The target is the SUKH-3 immunity protein of a toxin-antitoxin system from Actinomycetes.

Target sequence: MTTQDPRADVEGLLALPFPQEQEREGDRTSGPGYHVRVLRASRDFWDDPDAEVVEAAEAEIGAAFRGLAEALTARWGEPEQVDLTPYLHDEPFEPPLAEPSDQREPRGQDPVPEPIDLLCMLSSTMLLWRRPDEGRWVCLAVGQHDREFPIELLAAVGEAPIPRGPAS

Starting nanobody sequence: EVQLVESGGGLVQPGGSLTLSCAASGSTSSYRLLAWYRQAPGKKRELVAGINVLGKADYMDSVKGRFTISRDNAKNSVYLQMNSLRAEDTAVYYCAAGVKVRSGVYLYWGQGTLVTVSS

Predicted complex (target, then binder):
Amino acid sequence: MTTQDPRADVEGLLALPFPQEQEREGDRTSGPGYHVRVLRASRDFWDDPDAEVVEAAEAEIGAAFRGLAEALTARWGEPEQVDLTPYLHDEPFEPPLAEPSDQREPRGQDPVPEPIDLLCMLSSTMLLWRRPDEGRWVCLAVGQHDREFPIELLAAVGEAPIPRGPAS
Amino acid sequence: EVQLVESGGGLVQPGGSLTLSCAASGSTSSYRLLAWYRQAPGKKRELVAGINVLGKADYMDSVKGRFTISRDNAKNSVYLQMNSLRAEDTAVYYCAAGVKVRSGVYLYWGQGTLVTVSS
Repeated sequence: MTTQDPRADVEGLLALPFPQEQEREGDRTSGPGYHVRVLRASRDFWDDPDAEVVEAAEAEIGAAFRGLAEALTARWGEPEQVDLTPYLHDEPFEPPLAEPSDQREPRGQDPVPEPIDLLCMLSSTMLLWRRPDEGRWVCLAVGQHDREFPIELLAAVGEAPIPRGPAS
Repeated sequence: EVQLVESGGGLVQPGGSLTLSCAASGSTSSYRLLAWYRQAPGKKRELVAGINVLGKADYMDSVKGRFTISRDNAKNSVYLQMNSLRAEDTAVYYCAAGVKVRSGVYLYWGQGTLVTVSS
């Protein structure tokens, strides 16, 4: 029987080596320099339930988030709260149907490193703990793919420096 | 603007299989959600399956176990494998892409491909 302790799951994720290419295993997606794992998920909402049902699911995942955040804070100290919105693109891009022959990204735009690029699509904020002994950082977030999909408690591990968001 | 082009629809017997394909312009790694919707005559368009930026898939209850959504970022493509098709699956199927940007969340649509399940 595998552990169902979310604190142990986060510590295991922090210790896990990063793979050379993206892989998925159960509720974990990993790649060079990152892991992302769904620790807990609500029911889905494909049946468009009453607001009360959605609010109960939000409260369930919110309570799990707060409990785990308190446990990690007790262990690792106060987290930083990071706003993920600045890492989003300004508008939907509209590239030409045929891209330029070199196919490089446009000059003057720094890529957002993983897992930040993935997380900003799912959540507006995260709590961040830096783990200098491992050269890594760990975060928690509450995210959702779209309104029909489950609300999820996410943990992620990364090693790339977190870039500053644009001043806007 | 995002452009989505579906293919793979057709006429199939009950119990048969089809694979739908959707080619997207631009990078599919920018889409928070790639999804298939369908619309049967006289009915509302409904979300059938979605696959998020992490590669997590989810499905409406009536297609779970029969349909599989997947994405291929190298080809900017999303696929829907439909098995054990039923008459109730007859619809126009639309590829959709959900994008989250600072100004909001946008959903872009393809033109649709018809699937007919008939004996």

All structures here are predicted, and every verdict on binding is computed from them rather than measured.

How is predicted binding affected by glutamine in place of the binder's Arg32, together with tryptophan in place of Asp58?

Prediction: Very negatively, so the starting nanobody remains the working design. Arg32 lies against target Met121 and His145 and hydrogen-bonds to the backbone of Gln144 and His145, while Asp58 hydrogen-bonds to target Trp46 and rests on Phe149. The variant cannot be placed reliably on the target, and neither mutation can be blamed alone.

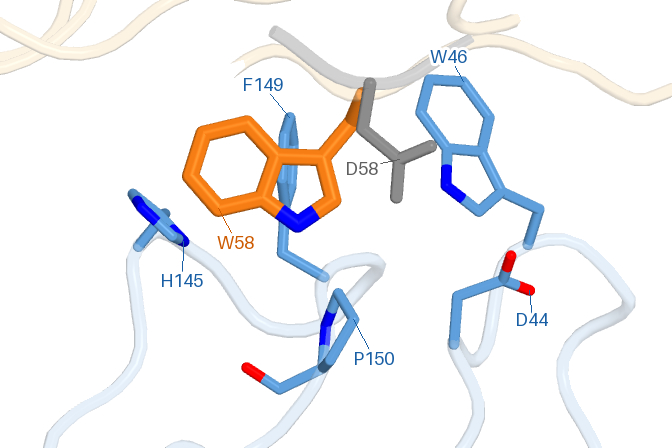
Tryptophan in place of Asp58, overlaid on the earlier pose near target Asp44, Trp46 and Phe149, with the old side chain gray, the new one orange and target residues blue. The close-ups each come from a single predicted structure, whose polar contacts are dashed; the discussion ignores those that don't recur across predictions.

Would swapping the working design for the variant with arginine in place of Lys56 improve predicted binding?

Prediction: Yes, an improvement, and this becomes the working design. In CDR2, Lys56 forms a salt bridge with target Asp27. Arginine keeps it, adds another to Glu152 and leans on Val38. Its broad charged group probably spans the two acids well enough to outweigh repulsion from nearby target Arg24.

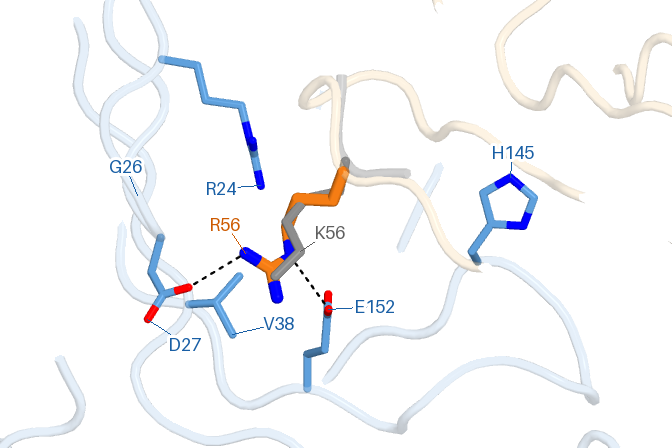
Arginine in place of Lys56, with target Arg24, Asp27, Val38 and Glu152.

Is the variant with tyrosine in place of Ser103 expected to bind more strongly or more weakly than the working design?

Prediction: More weakly, so serine stays. This CDR3 residue only grazes target Asp90, and tyrosine finds no lasting partner. So small a change in contacts leaves the loss unexplained.

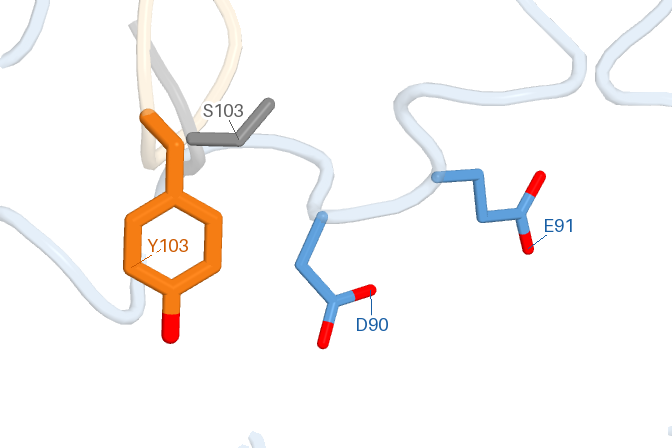
Tyrosine in place of Ser103, with target Asp90 and Glu91.

Suppose the working design has tryptophan in place of Arg56. Is it predicted to become a poorer binder?

Prediction: Yes, a far poorer one, and arginine is kept. Tryptophan lies against target Arg24 and Asp27, but the salt bridges to Asp27 and Glu152 vanish. Elsewhere, binder Gly55 gains a backbone hydrogen bond to Arg24, while binder Leu33 leaves target His145 and binder Lys100 loses its hydrogen bond to the backbone of target Cys120. The acidic pair seems to need a positive charge, which a ring cannot supply.

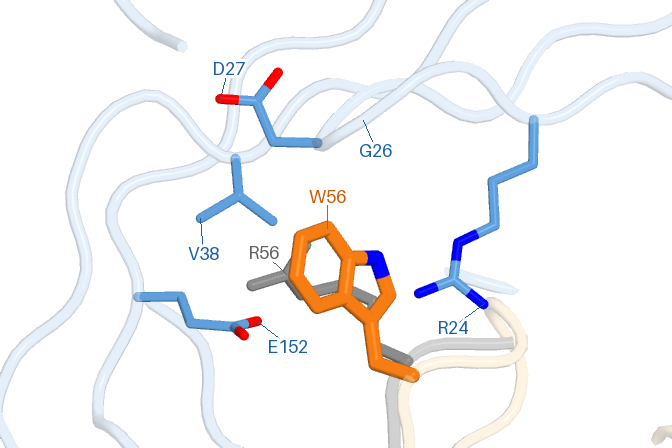
Tryptophan in place of Arg56, with target Arg24, Asp27 and Glu152.

What effect does valine in place of the binder's Ser103 have on computed affinity?

Prediction: None that is discernible, and the working design stands. Like serine, valine just brushes target Asp90. Binder Lys100 loses its hydrogen bond to target Cys120 at no evident cost, which suggests that this bond is dispensable.

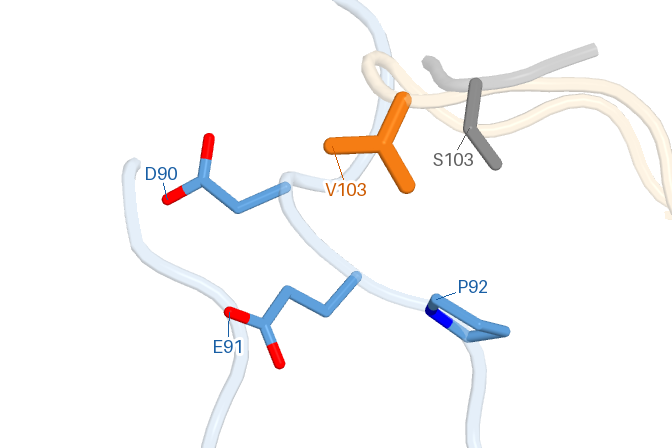
Valine in place of Ser103, with target Asp90, Glu91 and Pro92.

How is modelled binding affected by phenylalanine in place of the binder's Arg32 and valine in place of Tyr108?

Prediction: It isn't, really, and neither is adopted. In CDR1, phenylalanine keeps the contact with target Met121, rests on His145 and hydrogen-bonds to that histidine through its own backbone. In CDR3, valine gives up the tyrosine's contact with target Pro92. A gain and a loss may cancel, or both may matter little.

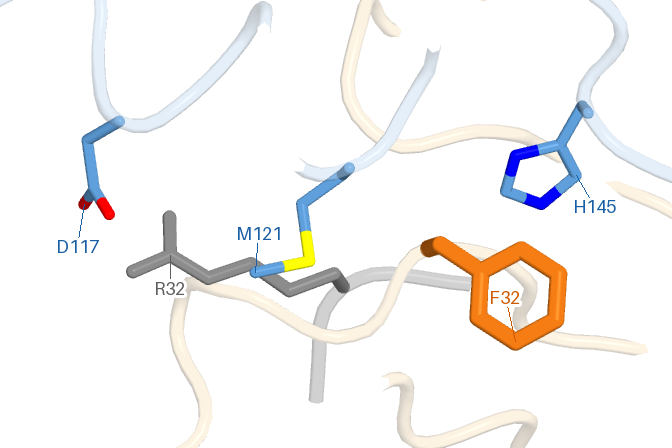
Phenylalanine in place of Arg32, with target Asp117, Met121 and His145.

Would a variant with phenylalanine in place of Tyr31 and isoleucine in place of Tyr59 improve on the working design's predicted binding?

Prediction: No, a large setback, and both tyrosines stay. Tyr31 in CDR1 has no stable contact with the target, and Tyr59 in CDR2 only skims target Trp46, yet the variant yields no trustworthy bound structure. The contacts do not explain this, though either tyrosine might support the nanobody's own shape.

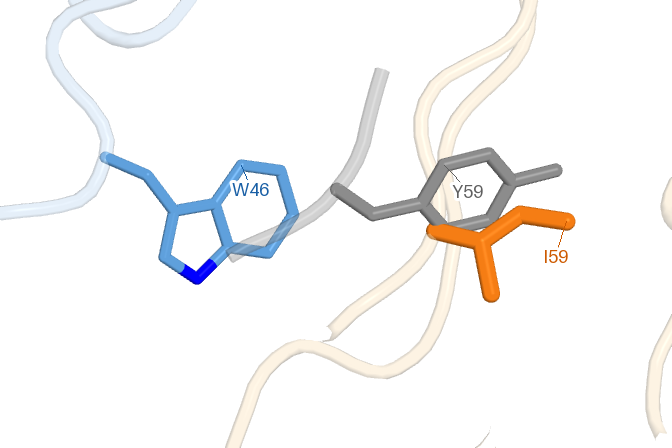
Isoleucine in place of Tyr59, with target Trp46.

With arginine in place of Tyr59 and glycine in place of Ser103, is the variant a stronger or weaker predicted binder than the working design?

Prediction: Weaker, so it is set aside. Arginine touches target Trp46 as lightly as tyrosine does, glycine loses the faint contact with target Asp90, and binder Lys100 loses its bond to target Cys120. Glycine might loosen CDR3, but the two mutations' effects cannot be separated.

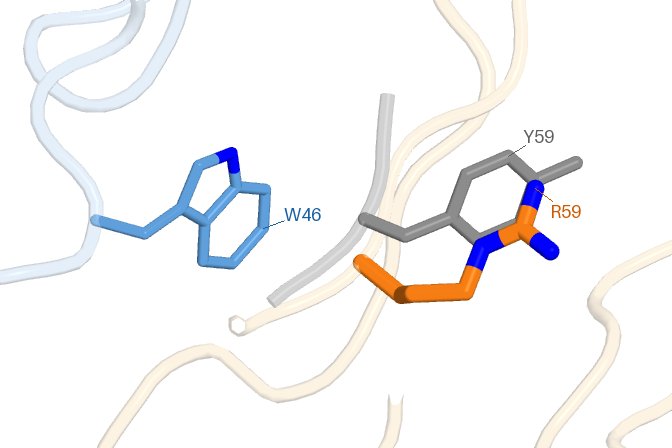
Arginine in place of Tyr59, with target Trp46.

Suppose glutamine is present in place of Gly98. Is the nanobody expected to become a poorer binder?

Prediction: No, a better one, and the mutation joins the working design. Glycine at this CDR3 position offers the target no steady contact, whereas glutamine reaches target Asp146 with a hydrogen bond, a likely source of the gain. Binder Arg32 also gains a hydrogen bond to the backbone of target Met121, and binder Asn52 gains one to target His145, although binder Leu33 loses touch with that histidine.

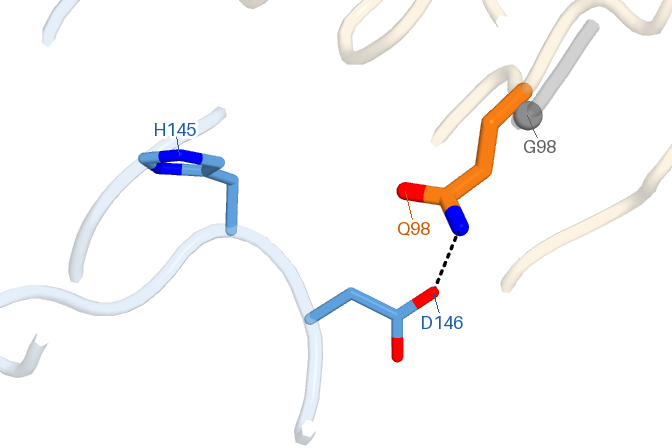
Glutamine in place of Gly98, with target His145 and Asp146.

What does threonine in place of the binder's Val101 do to predicted affinity?

Prediction: Nothing discernible, and valine stays. Valine sits in CDR3 against the target stretch from His89 to Pro92. Threonine, similar in shape but polar, only grazes Leu88, His89 and Asp90, and binder Tyr106 parts from target Pro92. Close packing here apparently contributes little.

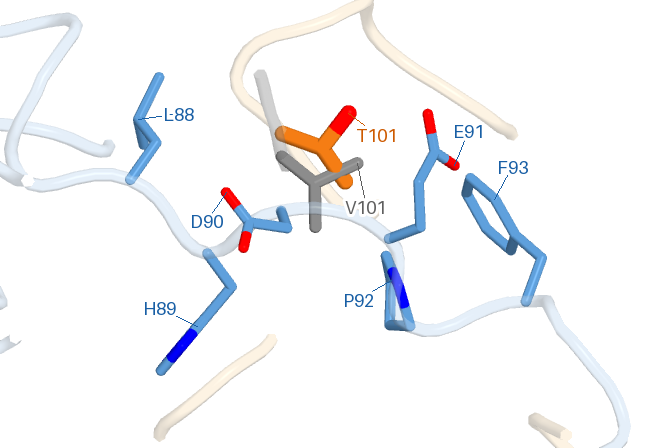
Threonine in place of Val101, with target residues Leu88 to Phe93.

How is computed binding affected by isoleucine in place of the binder's Leu54 and aspartate in place of Tyr108?

Prediction: Negatively, and neither is kept. Leu54 in CDR2 nestles among target Thr29, Val36, Leu118 and Leu122. Isoleucine preserves the backbone hydrogen bonds but no longer packs against Thr29 or Leu118. Binder Val53 also leaves target Met121, while binder Leu33 regains target His145. Aspartate loses the tyrosine's light contacts with target Pro92 and Glu94. A poorer hydrophobic fit is plausible, but either mutation could be responsible.

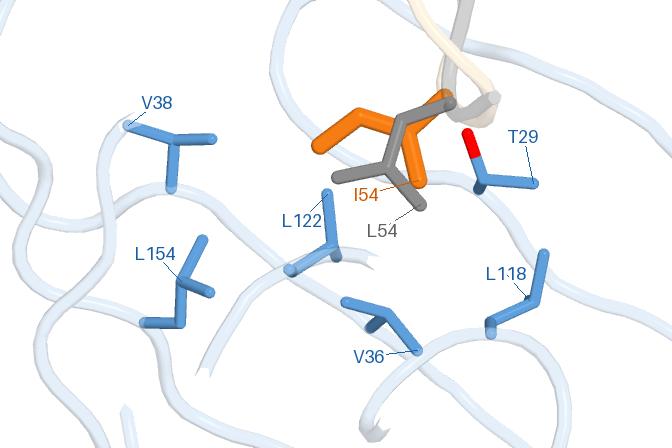
Isoleucine in place of Leu54, with target Thr29, Val36, Leu118 and Leu122.

Would giving the working design isoleucine in place of Ser30 improve its modelled binding?

Prediction: No, it is a lateral change, and serine remains. Both side chains barely reach target Met121 from CDR1, so the added hydrophobic surface probably goes unused.

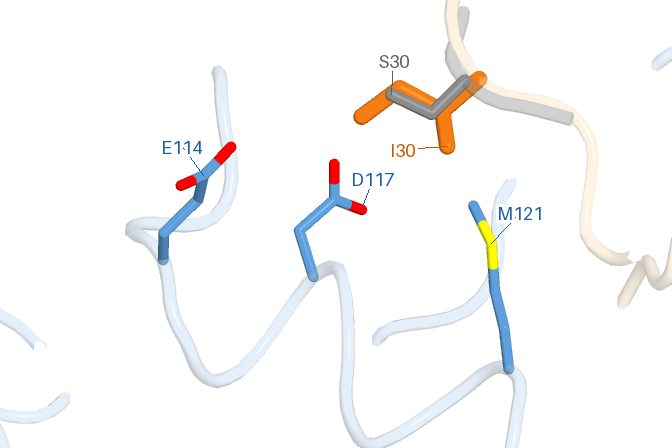
Isoleucine in place of Ser30, with target Glu114, Asp117 and Met121.

Is the variant with alanine in place of Arg32 and glutamate in place of Gly55 predicted to be a stronger or weaker binder than the working design?

Prediction: Stronger, and both mutations are carried forward. Alanine still meets target Met121 but gives up the arginine's backbone hydrogen bonds and its contact with His145. In CDR2, where glycine hardly reaches target Arg24, glutamate lies against it and forms a salt bridge, while binder Leu54 loses its backbone hydrogen bond to target Thr29. The new charge pair may help, but neither mutation is tested alone.

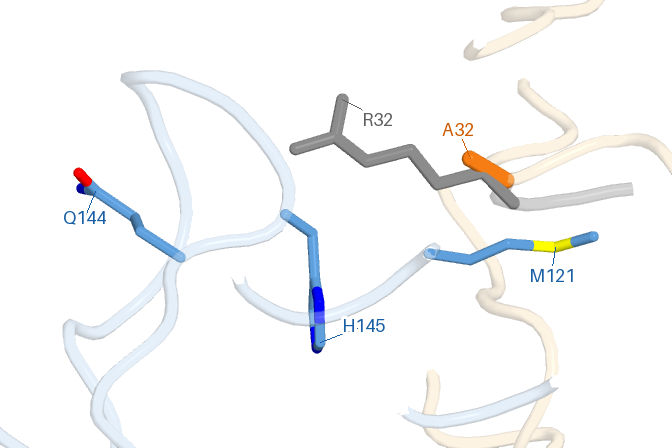
Alanine in place of Arg32, with target Met121, Gln144 and His145.

Suppose the nanobody carries leucine in place of Val53. Is it modelled as a poorer binder?

Prediction: Yes, a poorer one, so valine is retained. From CDR2, valine fits against target Leu118, Met121 and Leu122, all in helix. Leucine loses Leu122, binder Glu55 loses its salt bridge to target Arg24, and binder Arg56 ends up near that like charge. The longer side chain may displace the loop, even though binder Leu54 recovers its bond to target Thr29.

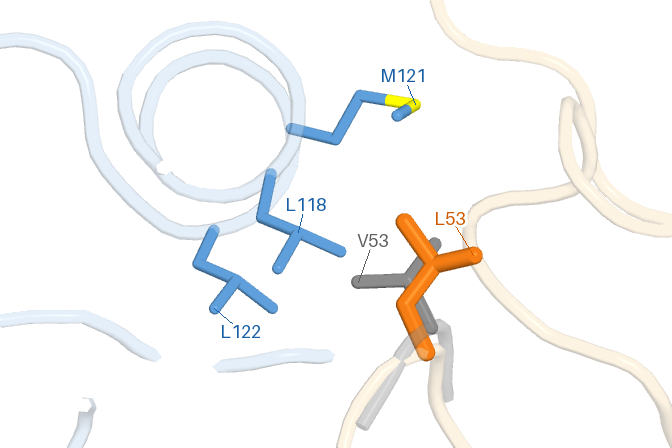
Leucine in place of Val53, with target Leu118, Met121 and Leu122.

What is the effect on predicted affinity of asparagine in place of the binder's Gly50 and alanine in place of Val99?

Prediction: Affinity decreases sharply, and the working design is unchanged. In CDR2, asparagine presses on target Phe149, which glycine only brushes. Binder Asp58 loses that ring, and binder Glu55 separates from target Arg24. In CDR3, alanine skims target Pro92 just as valine does. Crowding at Phe149 is a possible cause, though the alanine may contribute too.

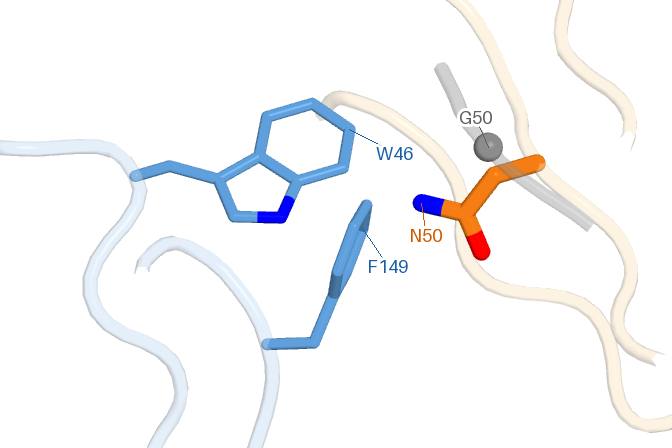
Asparagine in place of Gly50, with target Trp46 and Phe149.

How is predicted binding affected by glutamine in place of the binder's Leu54?

Prediction: Very negatively, and leucine stays. Leucine rests against target Thr29, Val36 and Leu122, whereas the glutamine variant has no dependable placement on the target. A polar amide is probably ill suited to this largely hydrophobic patch.

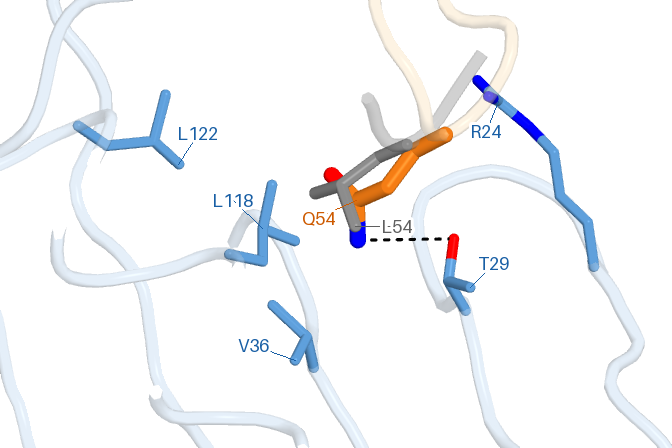
Glutamine in place of Leu54, with target Thr29, Val36, Leu118 and Leu122.

Which variant ranks best overall?

Prediction: The one with alanine in place of Arg32, glutamate in place of Gly55, arginine in place of Lys56 and glutamine in place of Gly98. Its complex is modelled with confidence, and it is expected to bind far better than the starting nanobody.

Its sequence: EVQLVESGGGLVQPGGSLTLSCAASGSTSSYALLAWYRQAPGKKRELVAGINVLERADYMDSVKGRFTISRDNAKNSVYLQMNSLRAEDTAVYYCAAQVKVRSGVYLYWGQGTLVTVSS

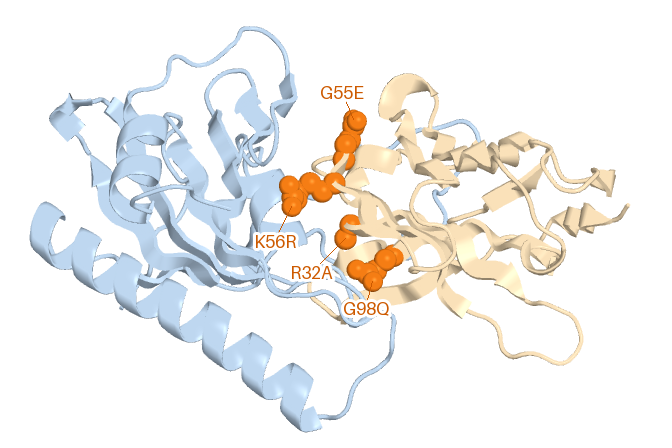
The whole final complex, with the target pale blue, the binder pale orange and the side chains that differ from the start shown as orange spheres.

What does this target want from a binder?

The predictions favor a CDR2 that combines a close hydrophobic fit with matched charges. Valine at 53 and leucine at 54 suit the patch formed by target Val36, Leu118, Met121 and Leu122. Arginine at 56 pairs with target Asp27 and Glu152, and glutamate at 55, favored together with alanine at 32, pairs with target Arg24. Binder Leu47, Asp58 and Met60 cover target Trp46, with the first two also meeting Phe149.

In CDR3, the predictions favor glutamine at 98, although its hydrogen bond to target Asp146 is not a steady feature of the final model. Binder Arg102 holds target Asp90 and the nearby backbone, but no variant tests it. Binder positions 30, 32 and 101 appear tolerant of change.

The predictions argue against a longer side chain at 53, a polar one at 54, and an aromatic ring at 56 or 103. Replacing binder Gly50, Asp58 or Tyr59 near target Trp46 and Phe149 also looks risky, though that evidence comes only from paired mutations.